# Mutating a minibinder against an ArsR family regulator

The binder covers a largely helical, nonpolar surface of an ArsR family transcriptional regulator from Insolitispirillum peregrinum. That surface joins a stretch near the target's N-terminus to a helix much later in the chain.

Target sequence: MNVESFHSKAREAAALLQSLANEHRLMILCHLLHRPQSVSELEATLGLRQAALSQNLARLRKDGLVSVRRDGQHSIYAVQGQAVKAMISTLAHLFCPVDPIDPGDSSHDH

Starting binder, a 67-residue minibinder: SNPEERKDVAEILAAGILIMAAQMKGRGVSAEEIRRFARKALRITREHGVTPELEEEVLEGVELILQ

Co-folded model of the target and the binder:
């Protein structure tokens, strides 16, 4: 990797990590990586206060890390971007070491 | 996905591993733990197009961080 390419990639990685440098945003993205979810589903799963969830989703949306679509009265969020998905997948694998997951049966192997 | 996009993703991941290793060092995480983190992260990122050549560059960068 040459110097010019490294600068560009380091800048992108730093921006991504800066957006992820919040416990709530990281947890939101980990859950959305499993499947797209509504705000109500995220509230129920994460136990976050509604104001904290809304602020973090707005930041993720502004940063381009999630997309949103309407489904009736519900807003469905999904992770957006291959680098985002790859980074969150890597982090989740590193920090979820003892969940007795049987990856052969369920899931989502990238 | 096209090969250029896969290469870009892999390089972003590699840079991210180095940034995280540097942050771990700055927070007082041991060299052994940082090396373990980097090797585990690189093993996971092979699925995302990180080549052996890029792995070697990252591990060399981690050692420079640890100096």
């Amino acid at each position: 990797m040459n110097v010019e390419s490294f600068h560009s990639k380091a800048r992108e990685a730093a921006a991504l990590l800066q957006s992820l440098a919040n416990e709530h945003r990281l947890m939101i993205l980990c859950h959305l990586l499993h499947r797209p979810q509504s705000v109500s589903e995220l509230e129920a799963t994460l136990g976050l206060r509604q104001a904290a969830l809304s602020q973090n989703l707005a930041r993720l949306r502004k940063d381009g890390l999630v997309s949103v679509r309407r489904d009736g009265q519900h807003s469905i969020y999904a992770v957006q971007g291959q680098a985002v998905k790859a980074m969150i997948s890597t982090l989740a694998h590193l920090f979820c070491p003892v969940d007795p997951i049987d990856p052969g049966d369920s899931s989502h192997d990238h | 996905s096209n090969p250029e996009e896969r290469k870009d993703v892999a390089e972003i991941l590699a840079a991210g591993i180095l940034i995280m290793a540097a942050q771990m060092k700055g927070r007082g995480v041991s060299a052994e733990e940082i090396r373990r983190f980097a090797r585990k992260a690189l093993r996971i990122t092979r699925e995302h197009g990180v080549t052996p050549e890029l792995e070697e560059e990252v591990l060399e960068g981690v050692e420079l961080i640890l100096q």

All structures and binding effects here come from computation rather than measurement. Each design mutates the incumbent, the best binder so far, and is compared with it.

## I12M and G16Y

In binder helix 1, Ile12 packs against target Lys9, Glu12, Ala13 and Ala83, while Gly16 grazes Ala13, Leu17 and Met87. What verdict would you give I12M with G16Y?

Very unfavourable; predicted binding drops sharply. No reliable pose emerges, perhaps because tyrosine needs far more room than glycine leaves.

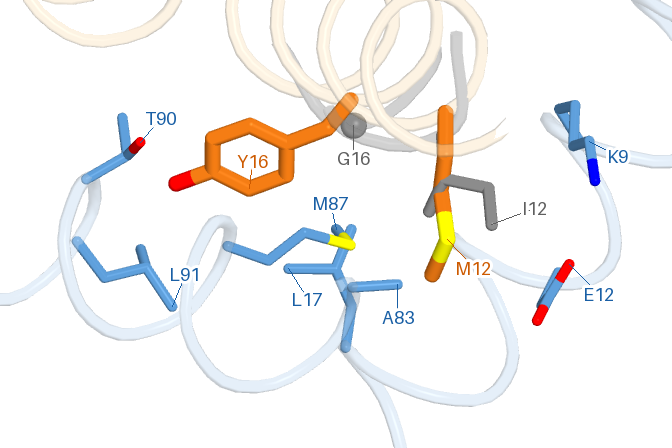
I12M and G16Y near target Lys9, Glu12, Leu17 and Met87, with old side chains gray, new ones orange and target residues blue. Dashes in these pictures mark polar contacts in a single prediction; the text goes by what most predictions agree on, which may be fewer bonds.

## L18F and H48Y

Binder Leu18, in helix 1, has no steady partner, and His48, in helix 2, rests on target Ala86. Does binding rise after L18F and H48Y?

Yes, it is predicted to rise, and this design becomes the incumbent. Phe18 reaches target Phe6, while Tyr48 keeps Ala86 and hydrogen-bonds to Ser89. Binder Ala15 and Ile19 also gain target Lys9 and Ala10, respectively. Either larger ring could help by covering more surface.

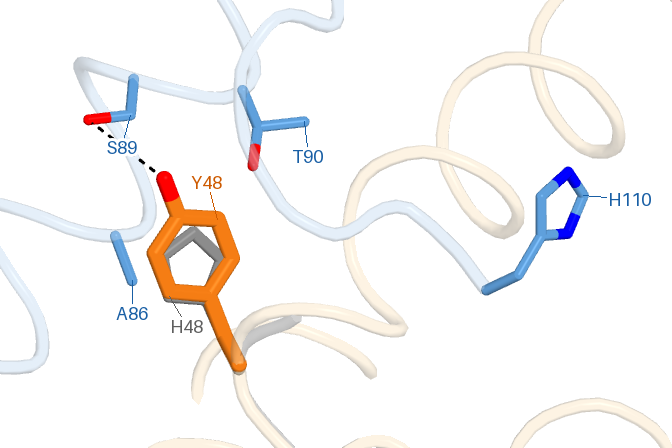
H48Y beside target Ala86, Ser89 and Thr90.

## D8K and I12T

Binder Asp8 forms a salt bridge with target Lys9, which Ile12 also touches. Could you say whether D8K with I12T is likely to hurt the interaction?

Yes, it likely hurts a great deal. The binder has no dependable placement. Lys8 would face a like charge, and threonine offers less nonpolar surface than isoleucine.

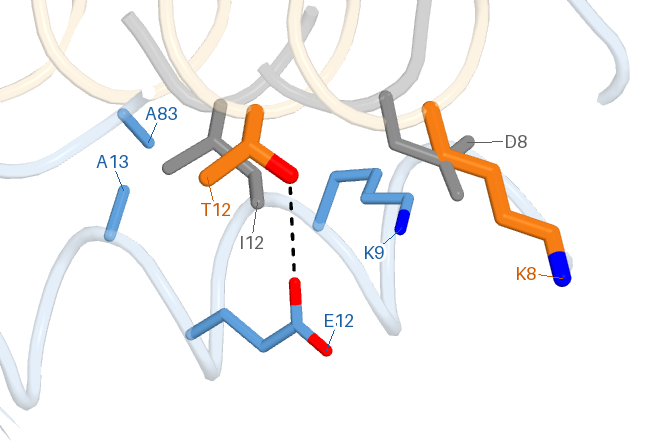
D8K and I12T near target Lys9, Glu12, Ala13 and Ala83.

## D8E and E11K

Binder Asp8 pairs with target Lys9, and Glu11, also in helix 1, touches Met1 and Lys9. How would you judge D8E with E11K?

Strongly unfavourable; computed binding goes far down. The pose becomes uncertain. D8E preserves charge, so repulsion between binder Lys11 and target Lys9 is the more natural suspect.

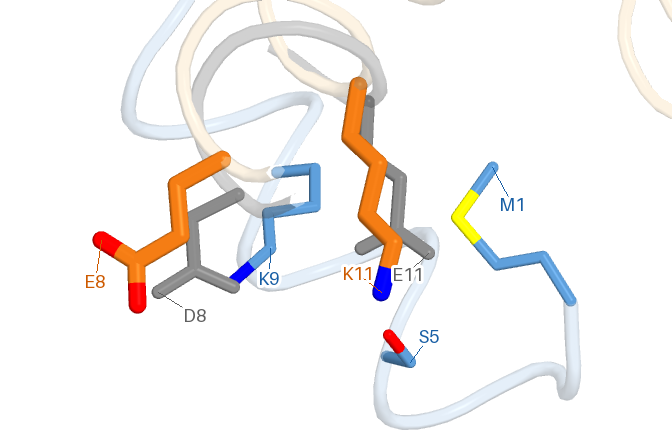
D8E and E11K, laid onto the earlier design's pose, near target Met1, Ser5 and Lys9.

## A15W and F37N

Binder Ala15 sits against target Lys9 and Ala10, and Phe37, in helix 2, against Leu94. Determine whether binding rises after A15W and F37N.

No, it falls steeply in the prediction. No convincing complex forms. Tryptophan may overfill alanine's space, while asparagine gives up a nonpolar ring.

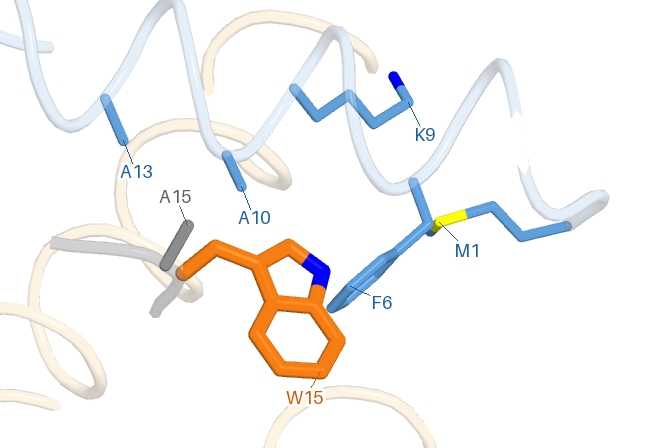
A15W among target Phe6, Lys9, Ala10 and Ala13.

## F18H and I44L

Binder Phe18 meets target Phe6, and Ile44, in helix 2, lies across Thr90, His93 and Leu94. Are F18H and I44L likely to hurt the interaction?

Yes, they probably hurt it badly. The model settles on no pose. Histidine is more polar than phenylalanine and leucine branches differently from isoleucine, so either could spoil the fit.

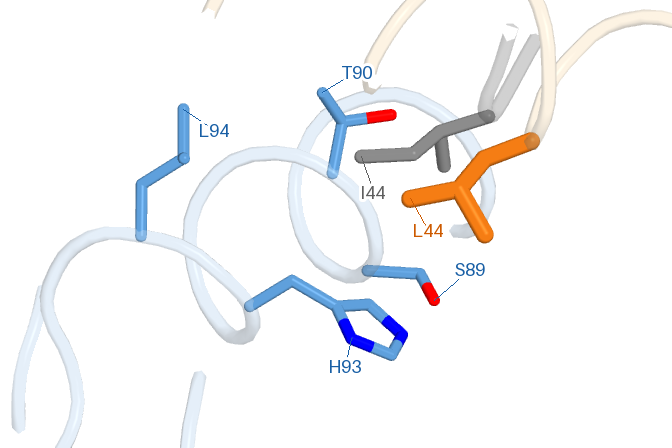
I44L beside target Thr90, His93 and Leu94.

## L13D and A15L

In helix 1, binder Leu13 covers target Ala86 and Met87, and Ala15 touches Lys9 and Ala10. What is your verdict on L13D with A15L?

Very unfavourable; expected binding drops sharply. The placement is unreliable. Burying aspartate against nonpolar residues is costly, and leucine may crowd position 15.

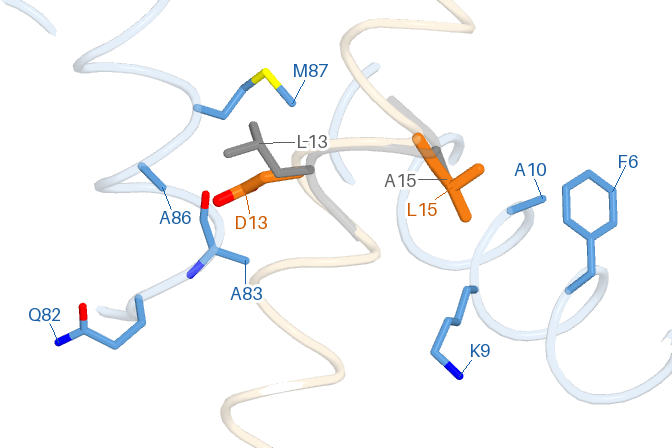
L13D and A15L near target Lys9, Ala10, Ala86 and Met87.

## I12V and A41G

Binder Ile12 lies between target Ala13 and Ala83, while Ala41, in helix 2, brushes Thr90 and Leu94. Does binding rise after I12V and A41G?

No, a large fall is predicted. No trustworthy pose remains. Each mutation removes one carbon, which may loosen packing, and glycine can also destabilise a helix.

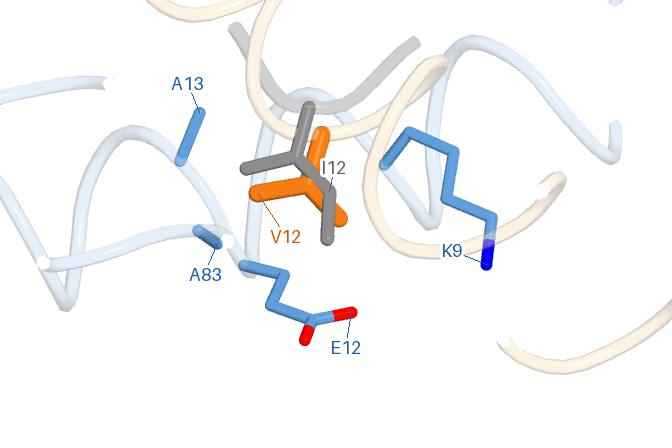
I12V among target Lys9, Glu12, Ala13 and Ala83.

## A41S

Binder Ala41 makes only glancing contact with target Thr90 and Leu94. Would you expect A41S alone to hurt the interaction?

Yes, it is expected to hurt severely. One added hydroxyl leaves the pose unresolved. Such light contacts do not explain this, though alanine may support the binder's own helix and packing better than serine or glycine.

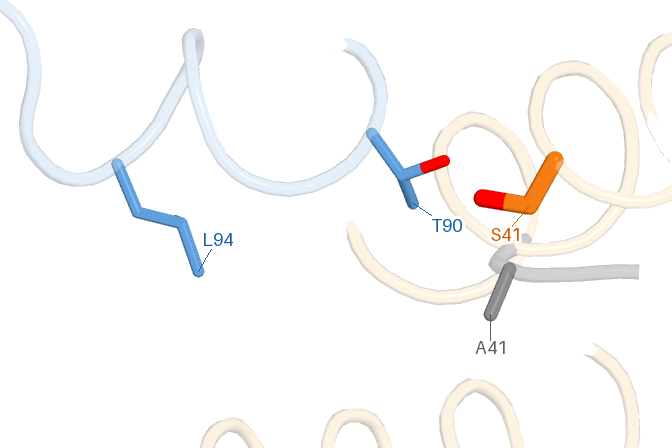
A41S beside target Thr90 and Leu94.

## I12Y and K40M

Binder Ile12 nestles against target Lys9, Glu12, Ala13 and Ala83, and Lys40, in helix 2, leans on Leu94. How would you rate I12Y with K40M?

Strongly unfavourable; modelled binding goes far down. There is no credible pose. Methionine, threonine, valine and tyrosine all fare poorly at position 12, suggesting a close fit for isoleucine, although each comes with another mutation.

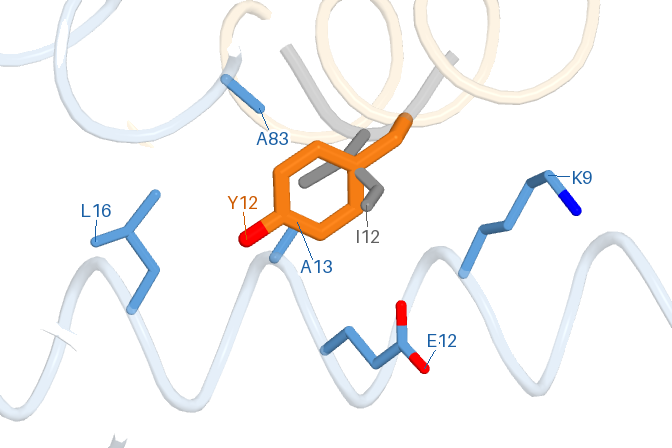
I12Y near target Lys9, Glu12, Ala13, Leu16 and Ala83.

## D8E and G16A

Binder Asp8 has its salt bridge to target Lys9, and Gly16 skims Ala13, Leu17 and Met87. Determine whether binding rises after D8E and G16A.

Yes, computed binding rises, making this the incumbent. Ala16 packs against target Leu17. Glu8 touches Lys9 without the salt bridge, and binder Tyr48 loses its hydrogen bond. A methyl group may fill a gap too small for tyrosine, and both new residues favour helices, so the credit cannot be divided.

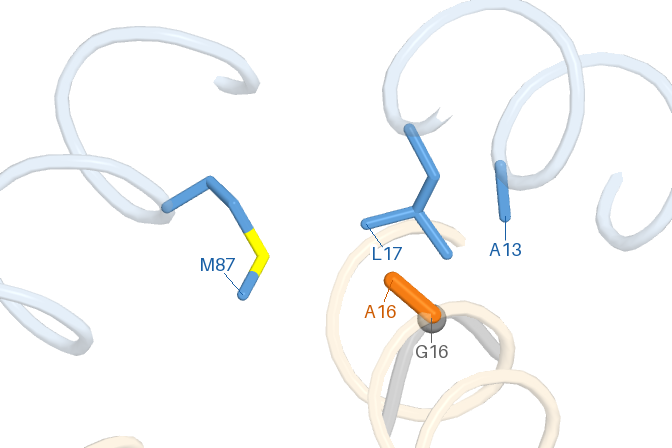
G16A beside target Ala13, Leu17 and Met87.

## E57Q

Binder Glu57, in helix 3, only just reaches target Met1. Could you tell me whether E57Q is likely to hurt the interaction?

Yes, it likely does. Gln57 makes the same faint contact, so the contacts leave the predicted loss unexplained.

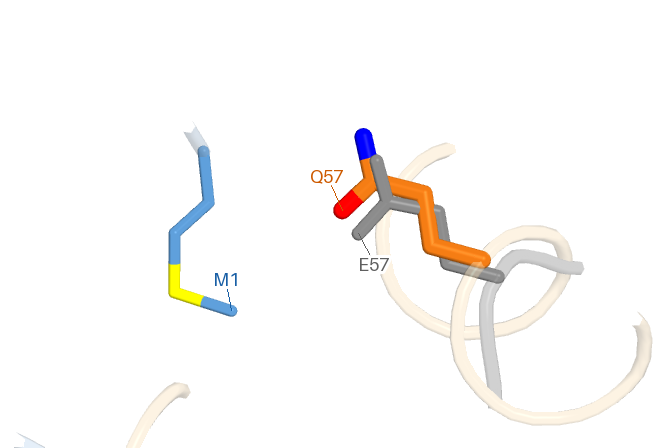
E57Q near target Met1.

## I44S

Binder Ile44 spans target Thr90, His93 and Leu94. What verdict would you give I44S?

Unfavourable; predicted binding goes down. Ser44 keeps only target Thr90, apparently being too short and polar to cover the whole patch.

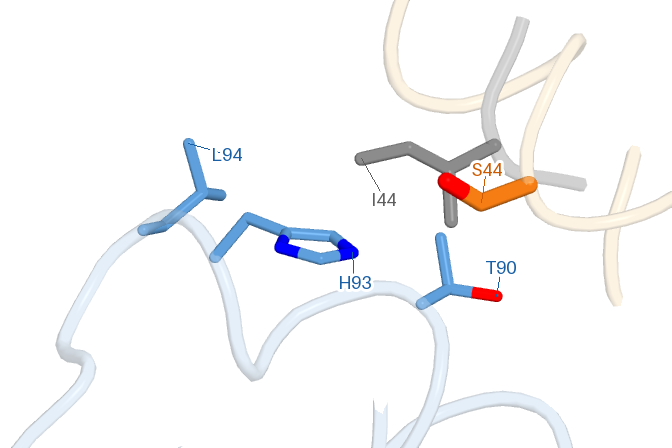
I44S beside target Thr90, His93 and Leu94.

## V9I and K40E

Binder Val9, in helix 1, rests on target Gln82 and Ala83, and Lys40 on Leu94. Does binding rise after V9I and K40E?

No, it is modelled to fall a long way. Both positions keep their partners, but binder Ala41 loses target Leu94, and binder Glu8 comes close to target Glu12. A small shift that brings like charges together may contribute.

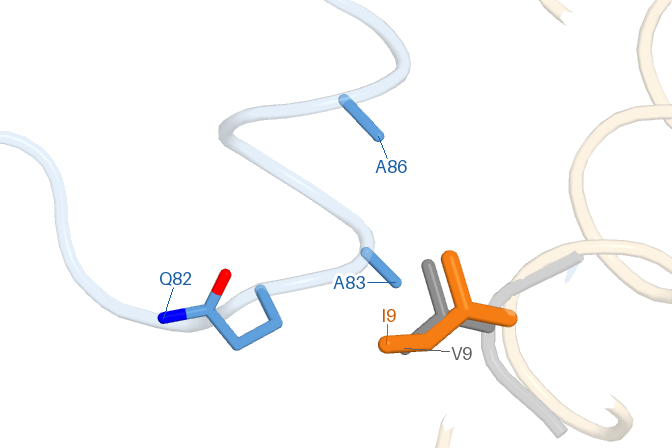
V9I beside target Gln82, Ala83 and Ala86.

## F37W

Binder Phe37 packs against target Leu94. Is F37W likely to hurt the interaction?

Yes, the predicted harm is large. Trp37 still touches Leu94, and binder Tyr48 regains its hydrogen bond to target Ser89, but binder Glu8 loses target Lys9. The bigger ring may shift the binder, though these changes hardly explain so large a loss.

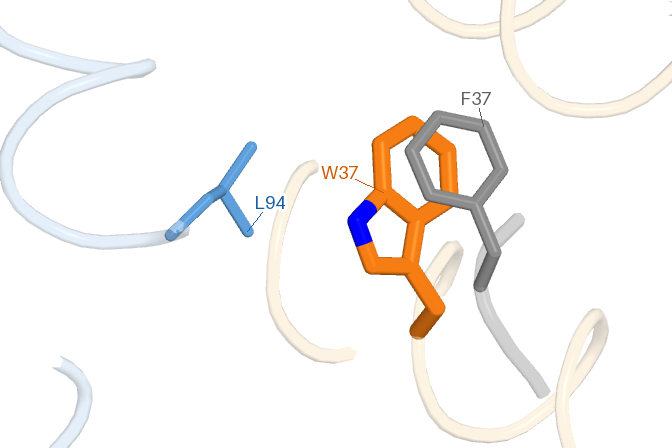
F37W beside target Leu94.

## G61E

Binder Gly61, in helix 3, has no lasting contact with the target. How would you judge G61E?

Favourable; predicted binding goes up, and this design is the new incumbent. Glu61 packs against target Phe6, as binder Leu54 and Glu57 now do. Replacing glycine plausibly steadies helix 3 and supplies carbons for the ring to rest on.

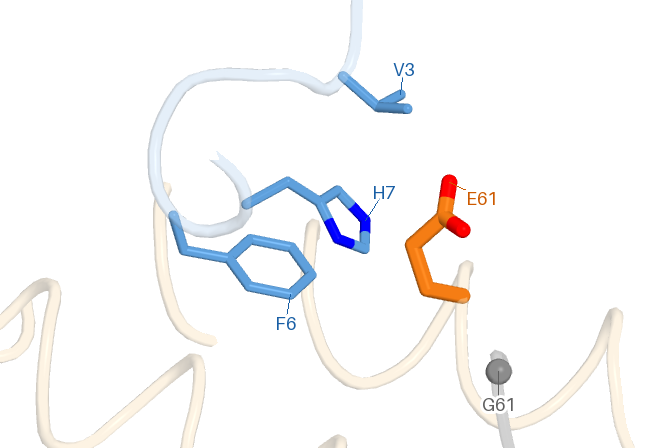
G61E near target Val3, Phe6 and His7.

## L13I and A14I

In helix 1, binder Leu13 covers target Ala86 and Met87, and Ala14 touches Phe6. Determine whether binding rises after L13I and A14I.

No, computed binding falls sharply. The pose is no longer dependable. Isoleucine branches close to the backbone and may be awkward at either site.

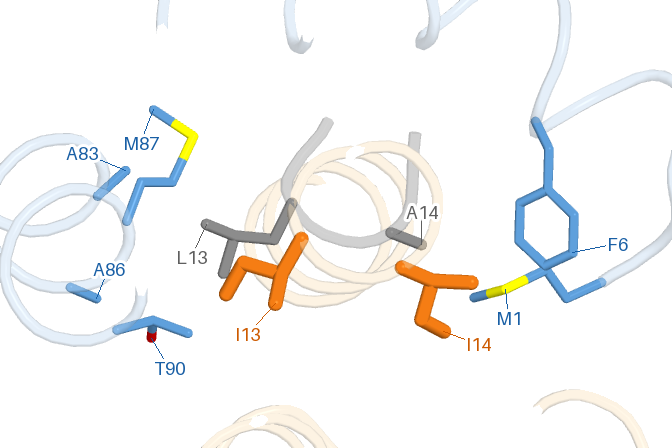
L13I and A14I near target Phe6, Ala86 and Met87.

## What this target wants from a binder

The best design carries D8E, G16A, L18F, H48Y and G61E, and its predicted binding is far better than the starting binder's.

Final sequence: SNPEERKEVAEILAAAIFIMAAQMKGRGVSAEEIRRFARKALRITREYGVTPELEEEVLEEVELILQ

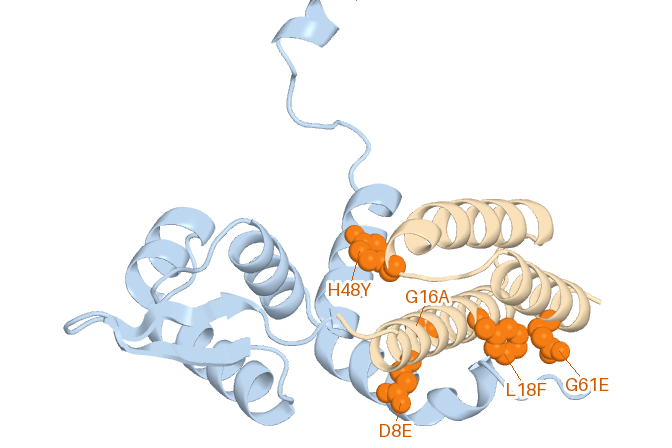
The final complex, with the target pale blue, the binder pale orange and side chains that differ from the start as orange spheres.

The predictions favour close nonpolar packing along helix 1. Binder Ile12 and Leu13 cover target Ala13, Ala83, Ala86 and Met87, while Ala16, Ile19 and Met20 meet Leu17. Small side chains suit binder positions 14 to 16, and acidic ones at 8 and 11 suit target Lys9.

On helix 2, the predictions favour Phe37, Ala41 and a sizeable nonpolar residue at 44 around target Leu94, with Tyr48 over Ala86 and Ser89. They also favour surrounding target Phe6, using binder Phe18 and helix 3 residues Leu54, Glu57, Val58 and Glu61.

The mutations to avoid, on these predictions, are serine at binder position 41 or 44, tryptophan at 37 and glutamine at 57. Replacing Ile12 or Leu13, adding bulk at 14 to 16 and placing lysine near target Lys9 also look risky, though that evidence comes from paired mutations.